# Mutating a nanobody against NADH dehydrogenase assembly factor 3

The starting design was a 113-residue nanobody (VHH) that found no reliable position on its target, NADH dehydrogenase [ubiquinone] 1 alpha subcomplex assembly factor 3 from Pseudomonadota. Every structure and binding effect described here was computed, not measured.

Target sequence, possibly a single domain: MELTQEINSDRPMIQSYDASGVTVSGRLFAESFILMPHDTYPQIWAIEKFQDISTDVLDALFCTPWEALLLGTGSEHHLPGPDLLKLMARRNRTIDFMPSRSACATFNLLSMDRREVATAVILPLGH

Starting binder: QVQLQESGGGLVQAGGSLRLSCAASGNIFINYVMGWYRQAPGKEREFVAAINYHGSTNYADSVKGRFTISRDNAKNTVYLQMNSLKPEDTAVYYCASVFAAYWGQGTQVTVSS

Backbone model:
């Protein structure tokens, strides 16, 4: 699903997302990215595929402020393995894993609902 | 090419203070989350503090109330003010762009008892 939304909020919005990448604040990103609550620009996330996500990578996400964090696993859905589950349990916090296209759509919905939501999205999105 | 250069490390007595600086060069975007990490001998690297471009901060529990991270976006520089230093703060301190994985070379902080 390609989603194009009118920007009329003080909250960050992913303006479009398709096979070529994502657009935030008029800027196209074709690499994996992170968008924090209230950020108007994404930042580069040095992750190319779900298998690159180690406990160190996930732990870095816990060191940032958010009420909900949506991790886009790429074009396919991937579930966290035992080591990542143990880390979330030790931190007493969870990160929501979903396909990257779903993460973009859900981020927009939660941000429009004024939630303190962050997203960390692996690209490419696929079809 | 992006380079991060730490400075301000050194030897300090317990209870003392030290201020670390991290100067960024190259195409560092102002909206990057910047952070400080540290690694003591024989231990894994651990998170110390992070700051986003809005100035919002996050700290490891072991340093809350003693350390303050700040940034000067005009100078492309991030700071770590370390107060009430303890021997267990002894480590090499690294500046990083937290998610883009650009790392500095590290600066040694040694706290004597």
């Amino acid at each position: 699903m390609e989603l194009t939304q009118e920007i009329n909020s003080d909250r960050p919005m992913i303006q479009s997302y398709d096979a070529s990448g994502v657009t935030v604040s008029g800027r196209l990103f074709a690499e994996s990215f992170i968008l924090m609550p209230h950020d108007t620009y994404p930042q580069i996330w040095a992750i190319e595929k779900f298998q690159d996500i180690s406990t160190d990578v996930l732990d870095a996400l816990f060191c940032t402020p958010w009420e909900a964090l949506l991790l886009g696993t790429g074009s396919e859905h991937h579930l966290p393995g035992p080591d990542l589950l143990k880390l979330m349990a030790r931190r007493n916090r969870t990160i929501d894993f979903m396909p990257s296209r779903s993460a973009c759509a859900t981020f927009n919905l939660l941000s429009m609902d004024r939630r303190e939501v962050a997203t960390a999205v692996i690209l490419p999105l696929g079809h | 090419q992006v380079q991060l250069q730490e400075s301000g490390g050194g030897l300090v007595q317990a209870g003392g203070s030290l201020r670390l600086s991290c100067a960024a060069s190259g195409n560092i975007f102002i909206n990057y989350v910047m952070g400080w990490y540290r690694q003591a001998p024989g231990k894994e690297r651990e998170f110390v503090a992070a700051i986003n471009y809005h100035g919002s901060t996050n700290y490891a529990d072991s340093v809350k109330g003693r350390f303050t991270i700040s940034r000067d976006n005009a100078k492309n520089t991030v700071y770590l003010q370390m107060n009430s230093l303890k021997p267990e703060d002894t480590a090499v301190y690294y500046c990083a762009s937290v998610f883009a994985a650009y790392w500095g070379q590290g600066t040694q902080v040694t706290v004597s008892s």

Numbering runs sequentially along each chain and follows no antibody scheme. Each round mutated the best binder so far, called the template, and was compared with it.

## Round 1: N to V at position 31, F to L at position 99

The predicted binding verdict on V31 in CDR1 and L99 in CDR3: worsened. The mutations removed a polar amide and an aromatic ring. Neither mutant nor template settled convincingly on the target, so no contact could explain the decline. The starting design remained the template.

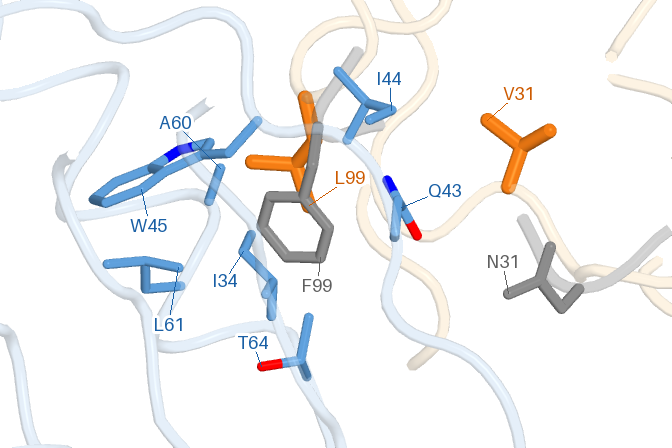
F to L at position 99 and N to V at position 31 near target I34, Q43 and L61, with old side chains gray, new ones orange and target residues blue. Each close-up shows one of several predicted models, with close polar atoms joined by dashes; only those that persist from model to model count as bonds in the text.

## Round 2: F to W at position 29, H to G at position 54

Carrying W29 in CDR1 and G54 in CDR2, the binder formed a modelled interaction that roughly matched the template's. The large W29 ring lay against target Q43, while G54 made no lasting contact. That added packing brought no evident benefit, and neither mutation was kept.

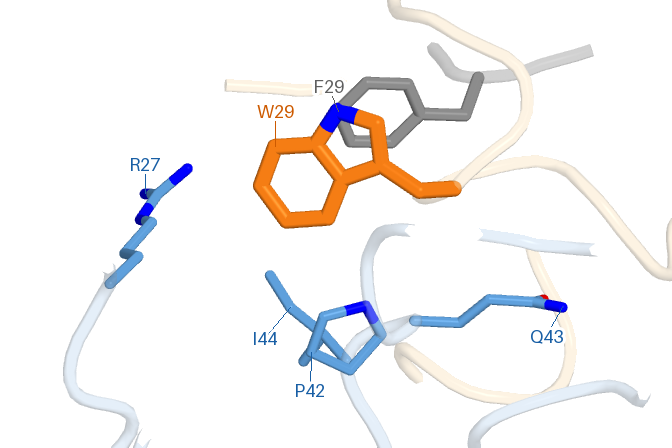
F to W at position 29 near target P42, Q43 and I44, with the old binder overlaid on the new pose.

## Round 3: N to S at position 52, Y to S at position 53

In the mutant with S52 and S53, predicted target binding was greatly enhanced. The binder now had a defined placement, with S53 hydrogen-bonded to target D39 and S52 grazing target P65. Smaller side chains may have let CDR2 approach these target loops, though the two effects could not be separated. This mutant became the template.

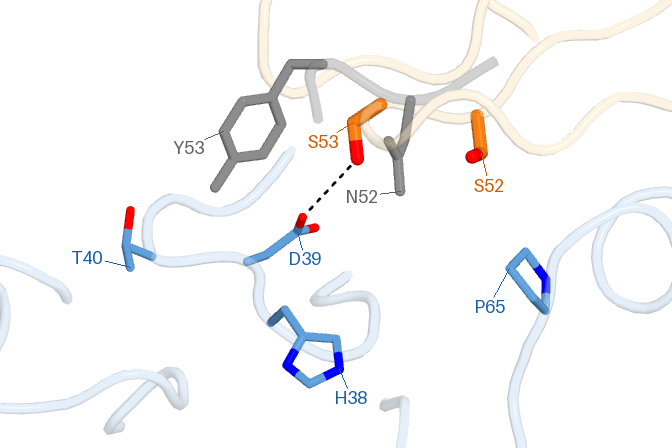
Y to S at position 53 and N to S at position 52 beside target H38, D39 and P65.

## Round 4: Y to I at position 32, A to V at position 100

With I32 in CDR1 and V100 in CDR3, binding was expected to stay about level. Binder Y32 had rested on target Q43, and A100 had packed and made a backbone hydrogen bond with target I44. Their branched replacements only skimmed those partners, and binder F99 lost contact with target W45 and A46. New packing of binder N58 on target P65 and binder V98 on target T64 perhaps compensated. The template was unchanged.

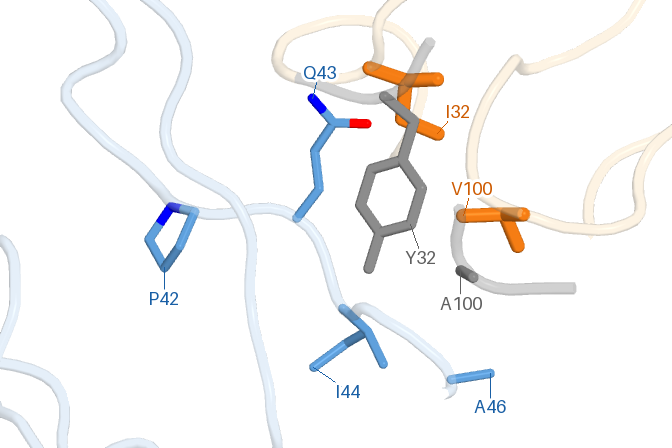
Y to I at position 32 and A to V at position 100 near target Q43, I44 and A46.

## Round 5: S to K at position 52, S to R at position 56

The computed verdict on K52 and R56, both in CDR2: binding worsened. K52 reached further than serine, packing on target P65 and hydrogen-bonding to the backbone of target C63. R56 kept little of the contact that S56 had made with P65. Two long, positive side chains may have suited this uncharged patch poorly, and both were dropped.

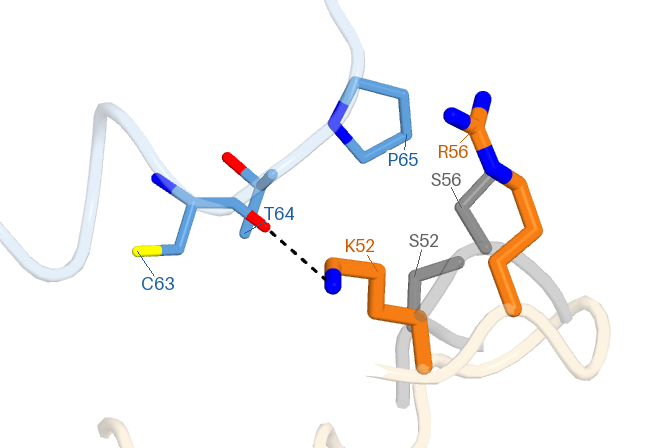
S to K at position 52 and S to R at position 56 beside target C63, T64 and P65.

## Round 6: Y to F at position 32, S to N at position 52, A to G at position 101

Carrying F32, N52 and G101, the binder was predicted to interact far more weakly than the template. F32, lacking tyrosine's hydroxyl, lost most of the packing on target Q43. N52 still just brushed target P65, as did G101 at target A46 in CDR3. These small contact changes did not account for so large a drop. The template stood.

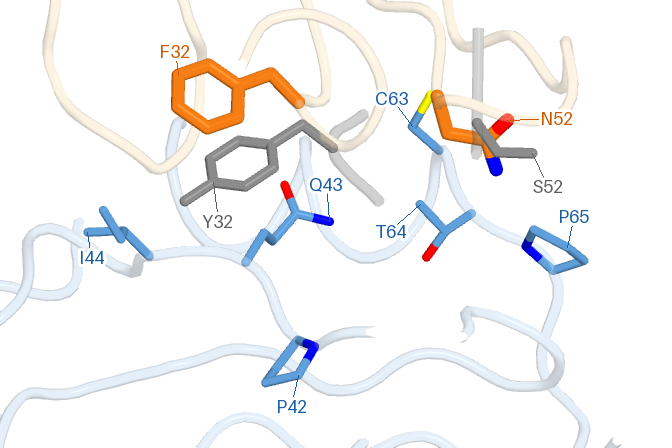
Y to F at position 32 and S to N at position 52 near target Q43, T64 and P65.

## Round 7: Y to F at position 32, V to A at position 33, F to W at position 99

For the F32, A33 and W99 mutant, modelled binding was sharply diminished. No dependable pose remained. In the template, Y32 had packed on target Q43, and V33 in CDR1 had touched target T64 and bonded to Q43 through its backbone. Binder F99 had sat among target I34, W45, A60, L61 and T64. Enlarging that ring while trimming V33 plausibly spoiled a close hydrophobic fit. Nothing was carried forward.

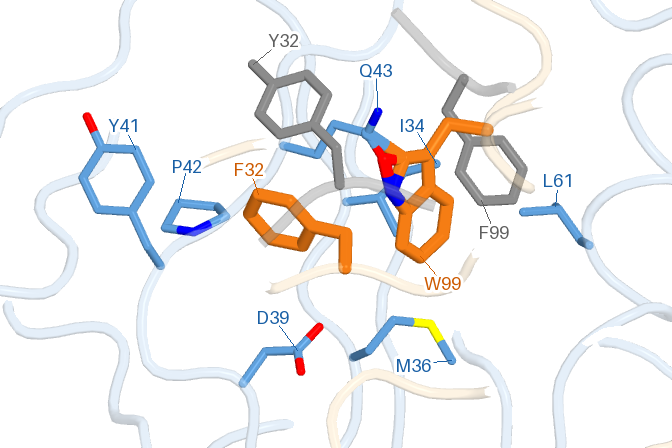
F to W at position 99 and Y to F at position 32 near target I34, M36, Q43 and L61.

## Round 8: V to G at position 33, H to Y at position 54

Once G33 and Y54 were introduced, binding was expected to fall steeply. The mutant had no well-defined placement. Glycine removed the side chain that had met target T64. Tyrosine replaced a histidine that had packed on target H38 and hydrogen-bonded to target D39 and the P37 backbone. Lost packing, a looser CDR1 or the bulkier ring could each have contributed. The template was retained.

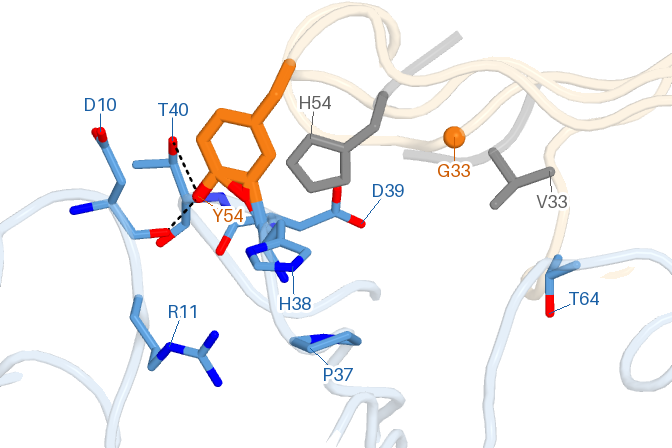
H to Y at position 54 and V to G at position 33 near target P37, H38, D39 and T64.

## Round 9: H to G at position 54, S to G at position 56

The predicted binding verdict on G54 and G56: improved. G54 gave up histidine's contacts but hydrogen-bonded to target D39 through its backbone, while G56 loosened the contact with target P65. Binder S52 gained packing on target M36. Binder F99 gained target Q43 but lost W45 and A46, and binder A100 stopped packing on target I44.

The glycines may have let CDR2 settle better against the target. G54 had brought no gain alongside W29 in round 2, so its surroundings probably mattered. The pair was carried into the new template.

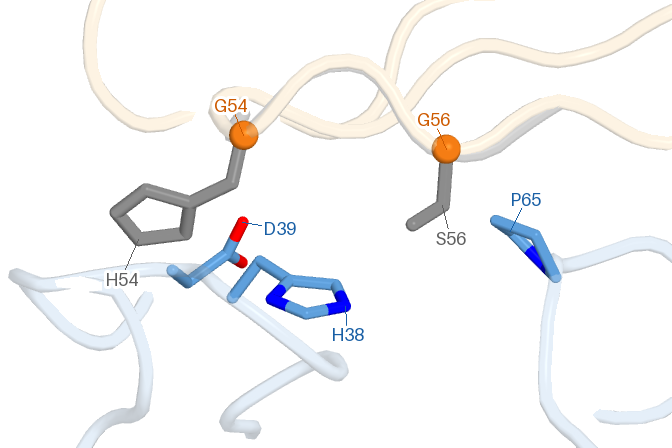
H to G at position 54 and S to G at position 56 near target H38, D39 and P65, with the old binder overlaid on the new pose.

## Round 10: F to D at position 29, Y to A at position 32, S to H at position 53

Carrying D29, A32 and H53, the binder formed a stronger computed interaction than the template. F29 had made no stable contact, whereas D29 packed on target Q43 and hydrogen-bonded to the I44 backbone. A32 largely let go of Q43, and H53 lost serine's hydrogen bond to target D39. Binder N58 gained a bond to the target F62 backbone. The new bonds may have outweighed the losses, and all three mutations entered the template.

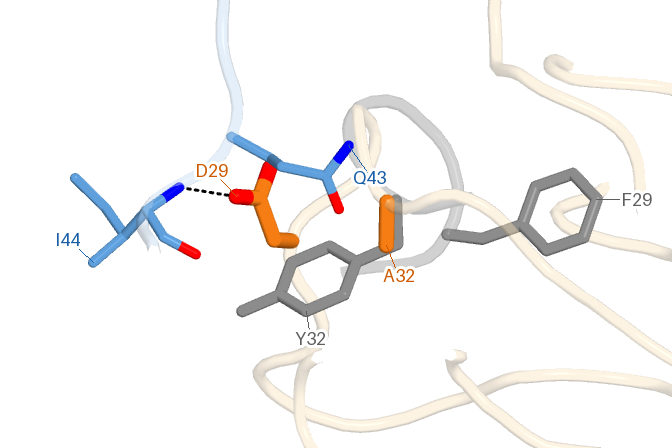
F to D at position 29 and Y to A at position 32 near target Q43 and I44, with the old binder overlaid on the new pose.

## Round 11: A to P at position 32, N to Q at position 58

In the P32 and Q58 mutant, predicted binding was diminished. P32, like alanine, scarcely reached target Q43, but binder D29 lost its packing there. In CDR2, N58 had hydrogen-bonded to the backbone of target F62 and C63, in a helix. Q58 packed on target C63, T64 and P65 but made neither bond, perhaps because its amide reached too far. The template was kept.

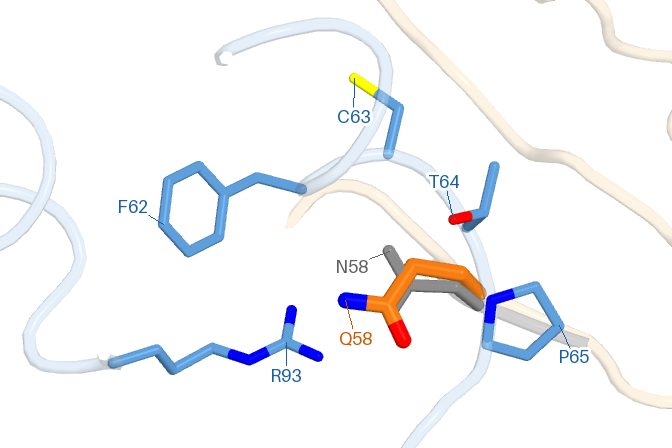
N to Q at position 58 beside target F62, C63, T64 and P65.

## Round 12: S to F at position 52, T to V at position 57, F to L at position 99

With F52, V57 and L99, binding was expected to decrease greatly. The binder no longer docked reliably. S52 had packed on target M36, where a ring may not have fitted, and T57 in CDR2 had only grazed target P65. Leucine probably could not cover the broad surface that F99 had spanned, including target I34, M36 and L61. All three were discarded.

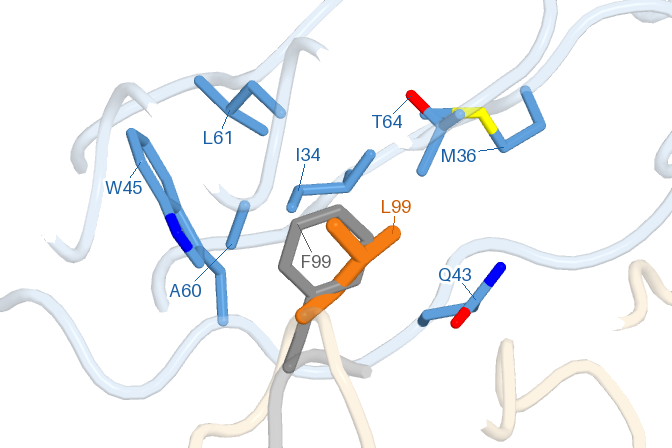
F to L at position 99 among target I34, M36, Q43, A60, L61 and T64.

## Round 13: D to G at position 29, G to N at position 56

The modelled verdict on G29 and N56: binding worsened greatly. G29 lost both of aspartate's contacts, with target Q43 and I44. N56 packed on target P65 and hydrogen-bonded to target E116, and binder N31 gained a bond to the target Y41 backbone. These additions apparently could not offset losing D29, the glycine at 56, or both. The template stayed.

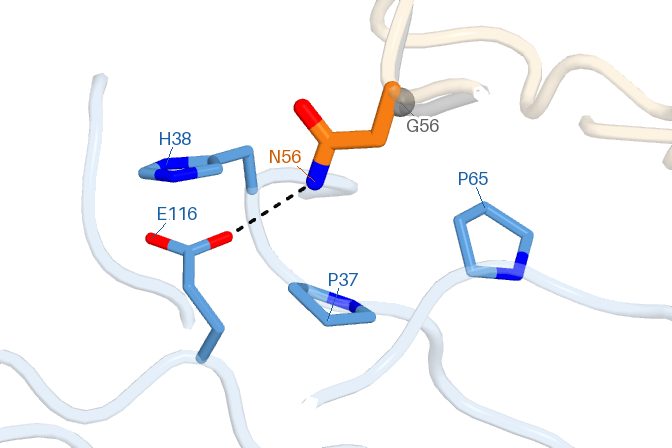
G to N at position 56 near target H38, P65 and E116.

## Round 14: D to M at position 29, S to N at position 52

Carrying M29 and N52, the binder had a far weaker predicted interaction than the template. Its pose moved. Nonpolar M29 kept neither of D29's contacts, and N52 traded packing on target M36 for a hydrogen bond to the C63 backbone. Binder F99 and A100 regained contacts along target I44 to A46, but binder N31 left target Y41, and binder V33 left target M36 and Q43. The shift seemed to cost CDR1 much of its hold, and the mutant was set aside.

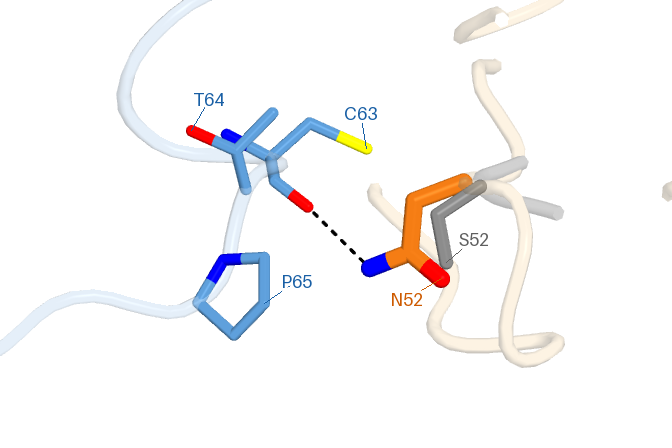
S to N at position 52 near target C63, T64 and P65, with the old binder overlaid on the new pose.

## Round 15: T to V at position 57, V to Y at position 98, F to Y at position 99

For the V57, Y98 and Y99 mutant, computed binding was greatly diminished. No credible placement emerged. T57 had been marginal, but V98 had packed on target A60 and T64, next to F99. A much larger residue at 98 and a hydroxyl at 99 may have crowded this mostly nonpolar site. The template was unchanged.

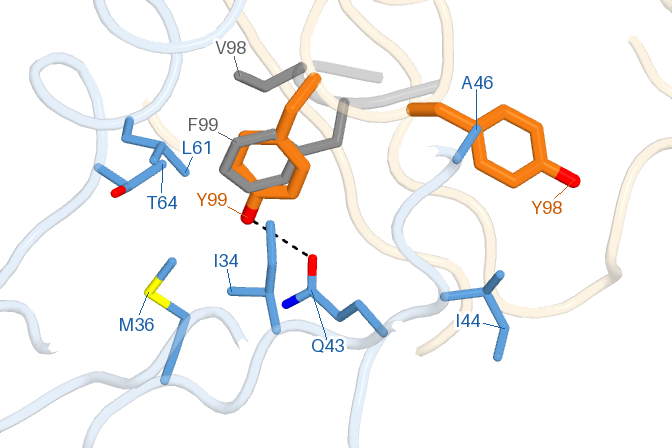
F to Y at position 99 and V to Y at position 98 near target I34, M36, L61 and T64.

## Round 16: N to Q at position 31, V to R at position 33, S to D at position 52

Once Q31, R33 and D52 were in place, binding was expected to drop sharply. Q31 lost the packing on target Y41. R33 formed a salt bridge with target D39 and touched Q43, but gave up valine's packing on M36 and T64. D52 left M36 and sat near D39, where like charges likely repelled.

The binder shifted, losing its framework F47 contact with target C63 and the hydrogen bonds from G54 to target D39 and N58 to target F62. None of the mutations was kept.

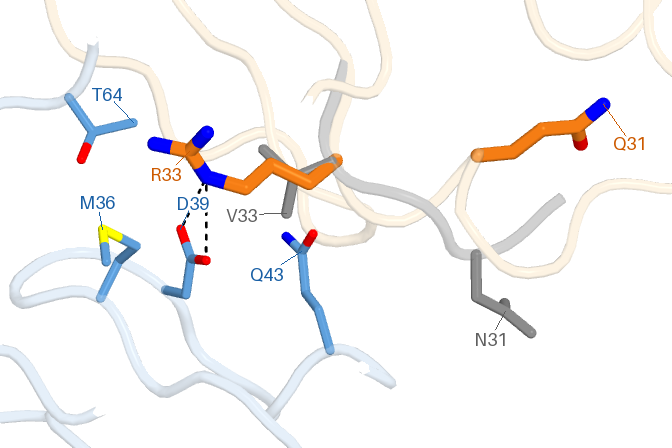
V to R at position 33 and N to Q at position 31 near target M36, D39 and Q43, with the old binder overlaid on the new pose.

## Round 17: G to S at position 56, N to R at position 58

The predicted binding verdict on S56 and R58: about steady. S56 packed more fully on target P65 than glycine had. R58 kept the hydrogen bond to the target F62 backbone, lost the one to C63, and added packing on target T64 and R93. Binder N31 also gained contact with target Q43. Repulsion between the two arginines may have helped cancel the gains, and the template stood.

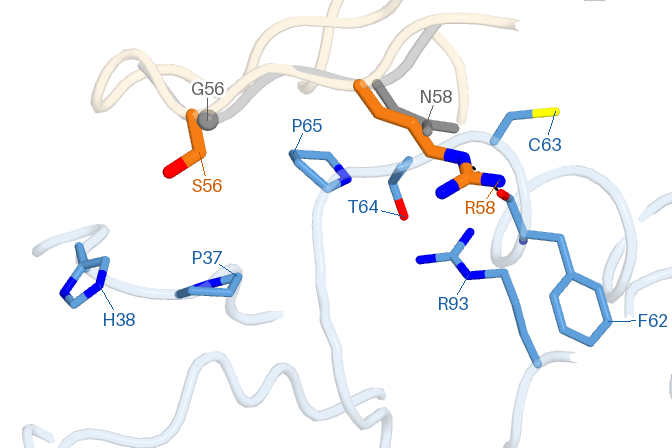
N to R at position 58 and G to S at position 56 near target F62, C63, P65 and R93.

## The final design and what this target wants

The best design was the round 10 mutant, which differed from the start by D29, A32, S52, H53, G54 and G56. It was predicted to bind far better than the starting design, with a confidently modelled interface.

Final binder: QVQLQESGGGLVQAGGSLRLSCAASGNIDINAVMGWYRQAPGKEREFVAAISHGGGTNYADSVKGRFTISRDNAKNTVYLQMNSLKPEDTAVYYCASVFAAYWGQGTQVTVSS

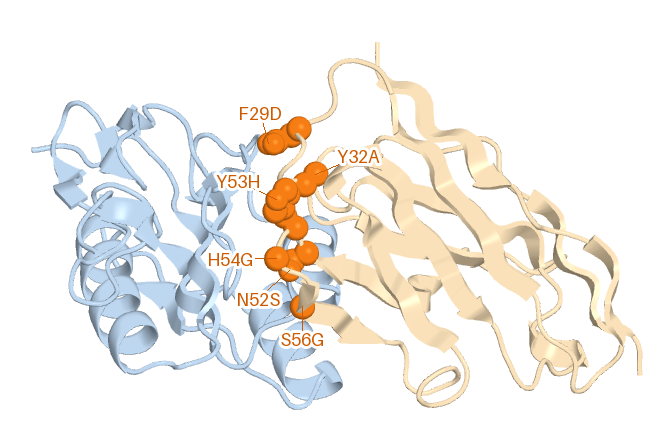
The final complex, with the target pale blue, the binder pale orange and side chains that differ from the start as orange spheres.

Because mutations always came in groups, preferences at single positions are inferences. The predictions favored a hydrophobic center, with binder F99 against target I34, M36, Q43, A60, L61 and T64. Compact valines at 33 and 98 flanked it, and framework F47 covered target C63.

Around that center, they favored short polar residues: binder D29 bonding to the target I44 backbone, N58 to the F62 and C63 backbone, and N31 resting on Y41. CDR2 did best with a small serine at 52 against target M36 and glycines at 54 and 56, the first bonding to target D39. Positions 32 and 53 contributed little direct contact.

The predictions argued against replacing binder F99 or V33, enlarging position 52 or 98, losing D29, or putting a negative charge beside target D39. An extra hydrogen bond or salt bridge did not make up for disturbing this fit.